An arginine on a surface loop of the bacterial tRNA methyltransferase TrmO offered a binder several things at once: a positive charge, a long aliphatic stem and an accessible backbone. We followed a 76-residue helical minibinder against the site around it. Every structure and binding effect here was predicted by computation, and none was measured in a laboratory.

The target was: MTISLEPIGWVRREEGTPTSPDELASRPARIELAPRFREGLSRISPGDELLVLFWMDRADRGRLLVHPRGDVRRPLRGVFATRSPHRPNPIGATTVRVIRVDQERGILEVEGLDALDGTPVLDLKATDPHFDRGAP

The binder began as: RRYRNFRSLDEIEDVLNEYLAAQGATDEQIDQAYWLQKQFYSMPATGDSDEELIDEALDAFERFLRQQGFDADPLR

Predicted complex (target, then binder):
């Protein structure tokens, strides 16, 4: 059985590829939602944190063991014990901070996103320590 | 040619990771390289246009290596 996902939107960036995390963090990204999903932005406000789930289409889907952080000095670990993009389903997961919301145009401007221009966005989730840690 | 003939991001990743380890890169340098490499895995696969992405990745990795005080020889 094949599971089929539809992107809800796409990452949009106007400048070239950043060379460092500090450079990328200083450049807000936009997530442009497809029109039929724009209502899902209701009640999202600047300053909110969101978990962005995105697709890393060029990652190696056959890899089950990786060196953590690509550091070949570390022993191999199973990919599910890591955040490696190389995994059976290369879903990236990054918590971002909302800078601006334009629901009418379907634009969510965020900072901290580590995905390049054109990256498909699969989902957005509110972050909540209660849900994220399993506490009652 | 400015760079070696890499056919995929995976080939570049292998070369870069082996080189940084051999050079005794710090944990911070390893983390920055890893983060930079991750960026390029999120681009949609288009097949025929991968050459431009590979060149863009190599340019970014060369700048990173030079900024950290390493030679870019492994990429050439």

That arginine was target R58. All mutations were in the binder, and each variant was compared with the parent sequence, the best design up to that point.

We began with A25Q, I30Y, W35E and F40M. The original residues met target R73, D71, the patch around P21 and L24, and T17 and L116, respectively. The predicted outcome was a greatly destabilized complex, with no reliable placement of the binder. Putting a charge on that nonpolar patch may have contributed.

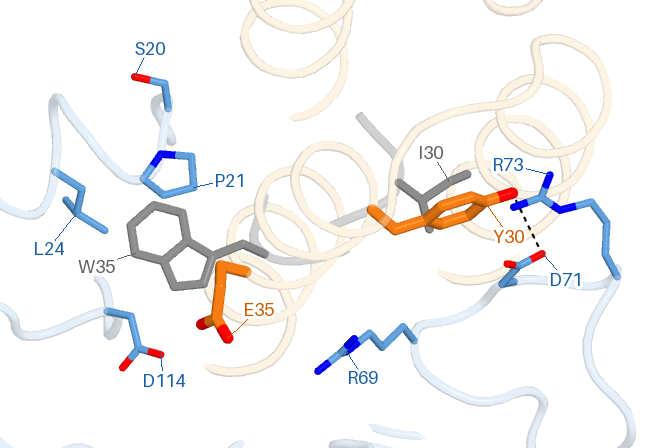
W35E and I30Y near target P21, L24 and D71, with old side chains gray, new ones orange and target residues blue. Here and below, any dashes link polar atoms that lie close in one sampled model; the discussion ignores those that don't recur across predictions.

M43Q and A45S changed a binder loop whose backbone bonded to target R58 and D57, with M43 also resting against L116. This variant's predicted affinity came out ahead, and it became the parent sequence. Those contacts survived, while Q43 added a hydrogen bond to the target's D117 backbone and S45 added one to D57. The polar side chains probably reinforced a loop already in position.

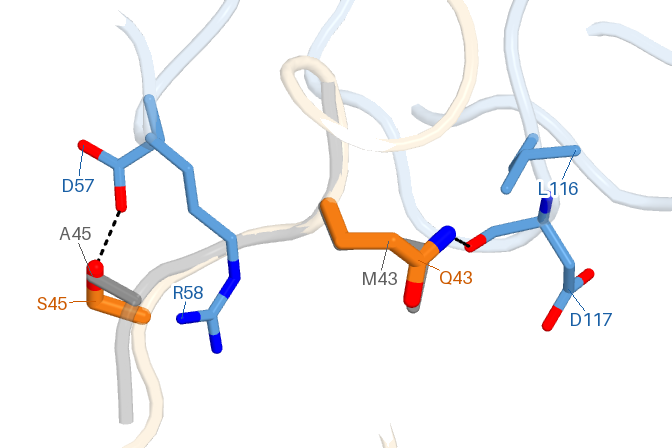
M43Q and A45S with target D57, R58, L116 and D117.

Next came E18F, G24W, Y34W and D50Y. E18 touched target V72, G24 grazed R73, Y34 lay against R69 and P85 while bonding to the R83 and S84 backbone, and D50 paired with R58. With these mutations, predicted affinity fell steeply, and the binding geometry was uncertain. Added bulk and the removal of a salt bridge were both plausible causes.

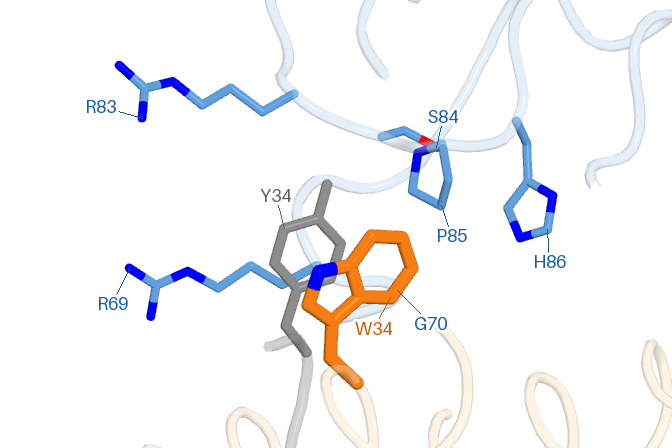
Y34W beside target R69, R83, S84 and P85.

Another variant combined W35S, S42E, Q43N and R63D. W35 covered target L24 and its neighbors, S42 nestled against F54, M56 and T119, Q43 bonded to the D117 backbone, and binder R63 bonded to the T17 backbone. The computed effect on binding was a large reduction, leaving no trustworthy model. Glutamate may have been too large and too charged for the serine's niche, though it was not tested alone.

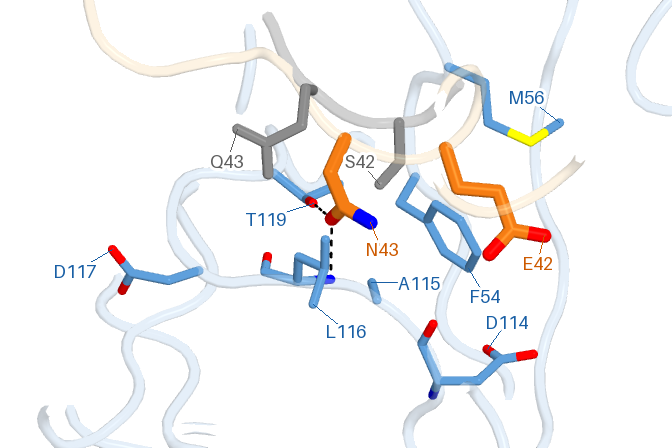
S42E and Q43N among target F54, M56, D117 and T119.

F64L and Q67R both faced target T19, which F64 brushed and Q67 hydrogen-bonded. The pair had essentially no predicted effect, so the parent sequence stayed. Leucine still brushed T19 and arginine still bonded to it, suggesting some tolerance at this edge.

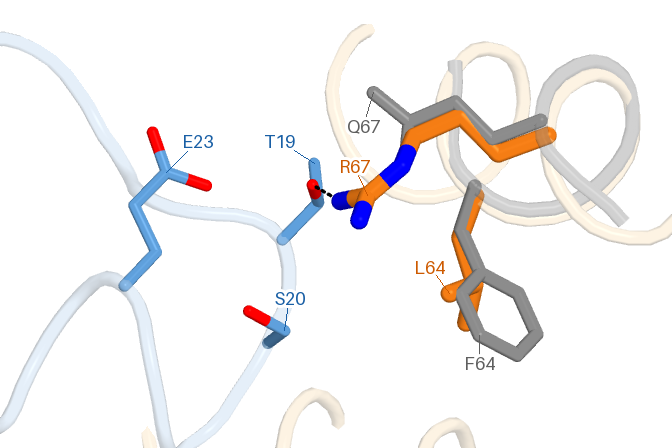
Q67R and F64L near target T19 and S20.

Y34R and Q43H replaced the tyrosine against target R69 and P85 and the glutamine against L116 and D117. This variant was expected to fall far short of the parent sequence. R34 still reached R69 and S84 but left P85, and H43 kept only its backbone bond to R58. Binder F40 and Y41 also lost their contacts with target L116 and P85, respectively. Poorer coverage of these nonpolar residues was a likely cost, as was bringing a positive charge up to R69.

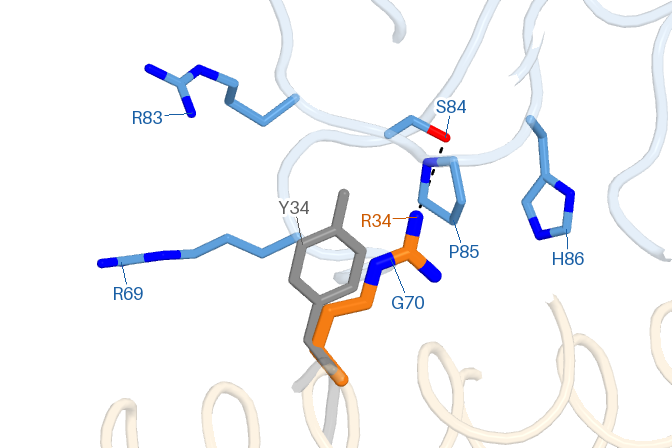
Y34R beside target R69, S84 and P85.

D27F and I30E altered two neighbors of target D71: an aspartate uncomfortably near its charge and an isoleucine touching it. The predicted outcome was severe destabilization, without a dependable docking. Any relief at position 27 may have been outweighed by a new negative charge at 30.

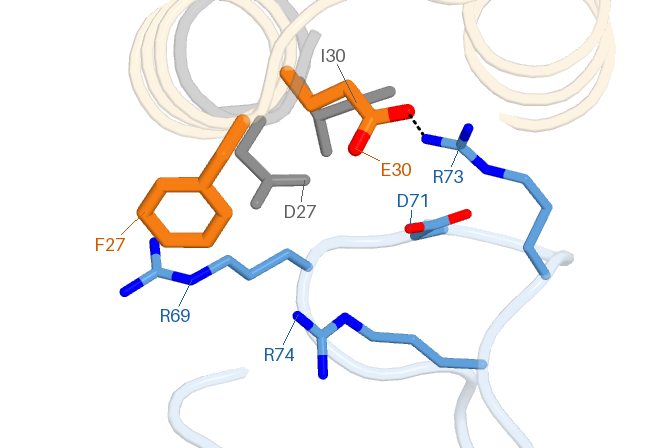
I30E and D27F near target D71 and R73.

We then saw N17H, D31Y, Q39T and R63N. N17, Q39 and binder R63 bonded to the target backbone at G70, P18 and T17, respectively, and D31 formed a salt bridge with R69. Predicted affinity came out far behind, and the binder's position was unresolved. So many polar links were disturbed that none could be singled out.

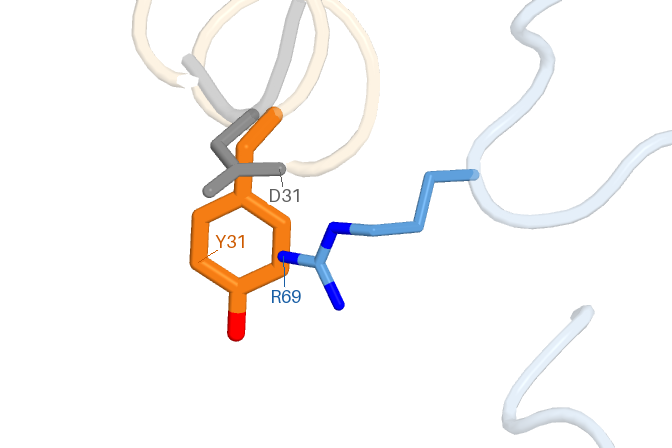
D31Y beside target R69, with the variant laid onto the earlier design's pose.

F40L and L53M changed a ring lying against target T17 and L116 and a leucine against R58. Here predicted affinity dropped. M53 still met R58, but L40 lost T17 and only skimmed L116 and R58. Leucine probably filled the ring's space less well, although the methionine could not be cleared of blame.

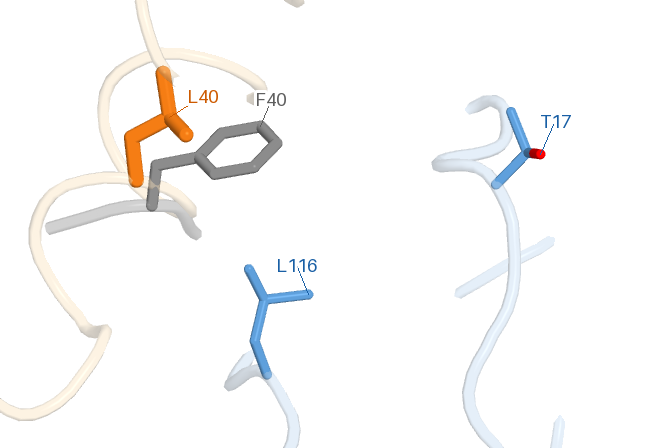
F40L with target T17 and L116.

L9I, N17F, A21E and P44G followed. The original residues touched target R58, G70, R73 and G118, respectively, and the P44 backbone also bonded to R58. The modelled effect was a large reduction in binding, with no convincing arrangement of the complex. Glycine may have loosened the loop, and phenylalanine could not supply asparagine's side-chain hydrogen bond.

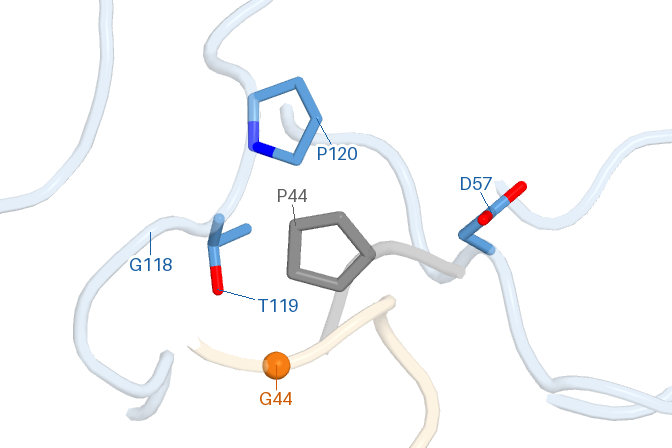
P44G near target D57, G118 and P120, with the variant laid onto the earlier design's pose.

A21P and Q43R replaced the alanine against target R73 and the glutamine against L116 and D117. The pair was predicted to be unfavorable for binding. Proline still touched R73, but the nearby binder A25 lost its backbone bond to that residue, perhaps because proline distorted the helix. R43, like histidine earlier, retained only the backbone bond to target R58.

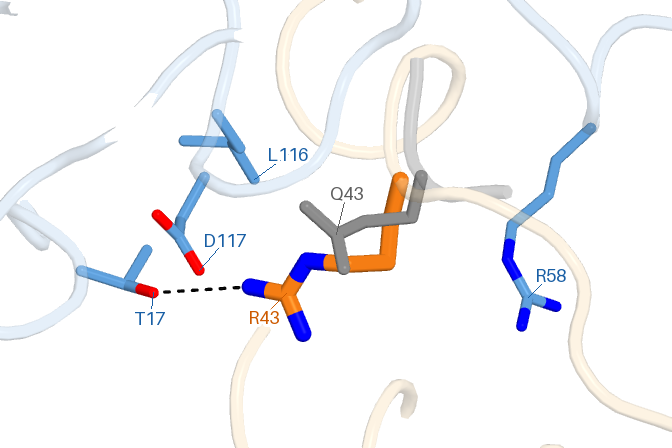
Q43R among target R58, L116 and D117.

D31E, Y41V, Q43W and T46F came together. D31 paired with target R69, Y41 bonded to the D57 and R58 backbone while covering R58, A59, P85 and H86, Q43 met L116 and D117, and T46 grazed R58. The variant was expected to bind less well than the parent sequence. E31 kept the salt bridge, but V41 lost the D57 bond and the fit against R58, W43 left L116 and D117, and F46 found no lasting partner. A weaker grip around R58 seemed a likely reason.

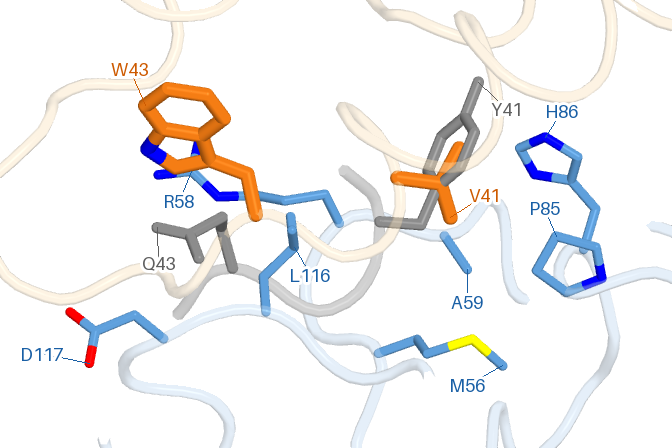
Y41V and Q43W with target R58, P85, H86 and L116.

Y41N, S42A, Q43L and S45K rewrote the stretch that hydrogen-bonded to target D57, R58, L116, D117 and T119. The predicted outcome was a less stable complex. L43 kept L116, and K45 lay along D57 and R58. However, N41 retained only backbone bonds, and A42 merely touched M56, losing the bonds to L116 and T119. Removing the ring and the hydroxyl probably both mattered.

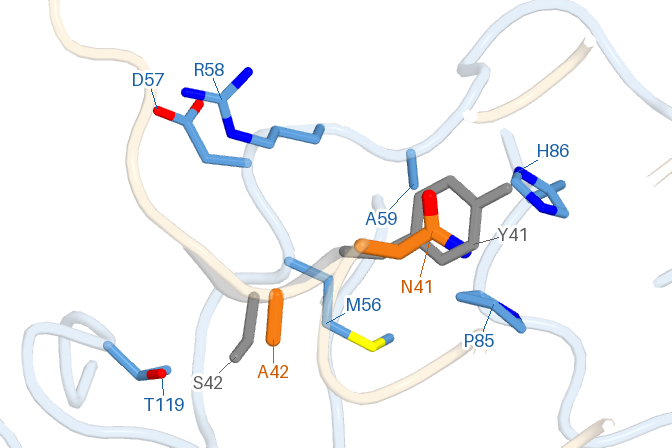
S42A and Y41N with target M56, R58, H86 and T119.

Then came D10V, Q39L, S42T and S45R. D10 paired with target R63 but sat near the like charge of D60, Q39 met P18, D114 and L116, S42 bonded to L116 and T119, and S45 bonded to D57. Predicted affinity came out ahead, making this the parent sequence. V10 gave up both attraction and repulsion, L39 lay against P18, D114 and L116, and T42 kept serine's hydrogen bonds while reaching A115. R45 stretched along D57 and R58 despite the neighboring positive charge. Better nonpolar contact may have explained the gain, which came even though binder Q43 lost its bond to target D117.

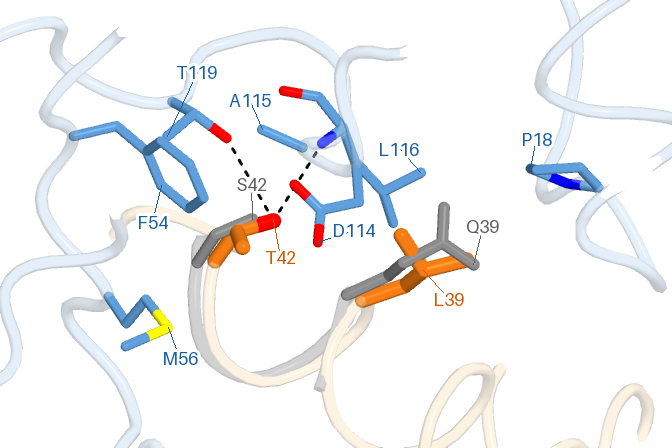
S42T and Q39L among target P18, F54, A115, L116 and T119.

D27G and W35Y replaced the aspartate near target D71 and the tryptophan over S20, P21 and L24. Predicted affinity was roughly preserved, and the parent sequence stayed. G27 made no lasting contact, while Y35 kept P21 and hydrogen-bonded to R69. Binder L36 and L39 picked up target S20 and L24, possibly compensating for the smaller ring.

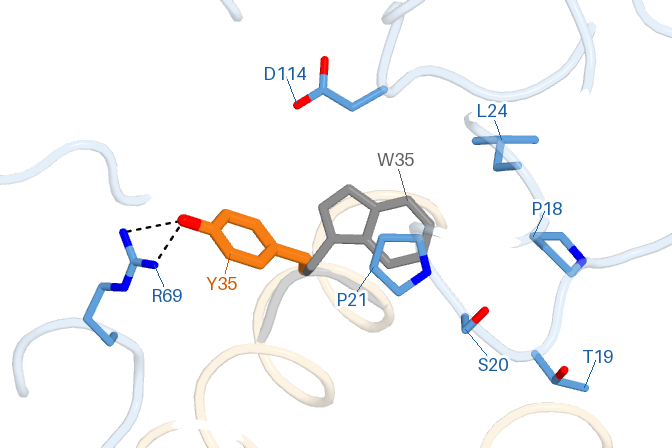
W35Y with target S20, P21, L24 and R69.

Q32D and L53V changed a glutamine with no stable target contact and the leucine against target R58. The computed effect on binding was an improvement, and both were kept. D32 touched P21, V53 still met R58, and binder D48 gained a backbone bond to R58. The smaller valine may have let the loop settle closer, though the two mutations were never separated.

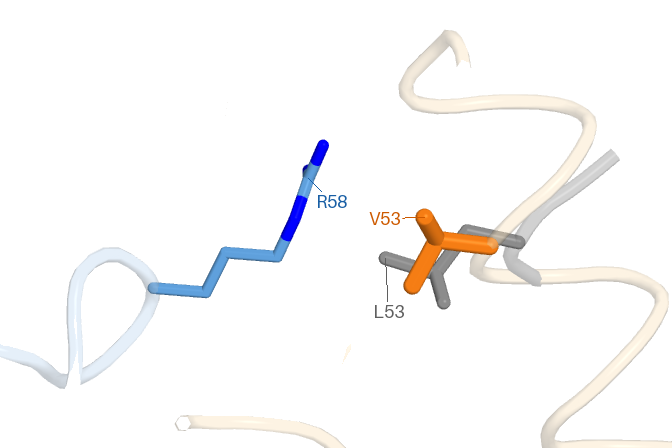
L53V beside target R58.

That variant was the best overall, with a confidently modelled interface and predicted binding far better than at the start. It carried D10V, Q32D, Q39L, S42T, M43Q, A45R and L53V.

Its sequence was: RRYRNFRSLVEIEDVLNEYLAAQGATDEQIDDAYWLQKLFYTQPRTGDSDEEVIDEALDAFERFLRQQGFDADPLR

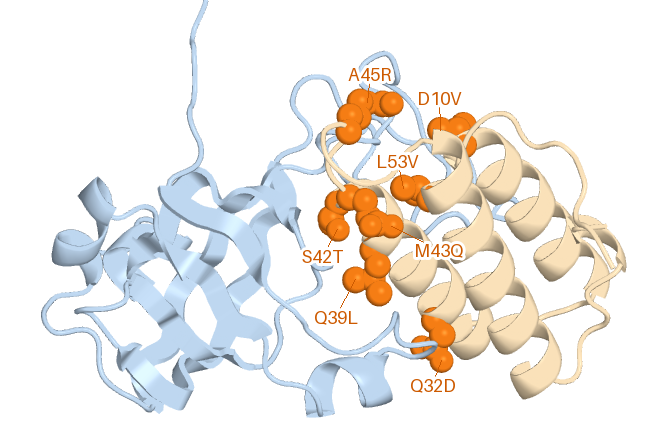
The final complex, with the target pale blue, the binder pale orange and side chains that differ from the start as orange spheres.

So what did this target want? The predictions favored a binder that surrounded target R58, with backbone bonds from positions 41, 43 and 44, nonpolar side chains at 9 and 53, and an aspartate at 50. They favored tyrosine at 41 against target A59 and H86, and a small hydroxyl-bearing residue at 42 bonding to L116 and T119. Leucine at 39, phenylalanine at 40 and glutamine at 43 covered target L116, and an aromatic ring at 35 covered P21. Around target R69 to D71, the favored binder residues were asparagine at 17, isoleucine at 30, an acid at 31 and tyrosine at 34.

Because mutations always came in groups, the warnings were inferences too. The predictions argued against shrinking the rings at 40 and 41, placing an acid at 30, 35 or 42, putting bulky side chains at 43, and introducing proline at 21 or glycine at 44.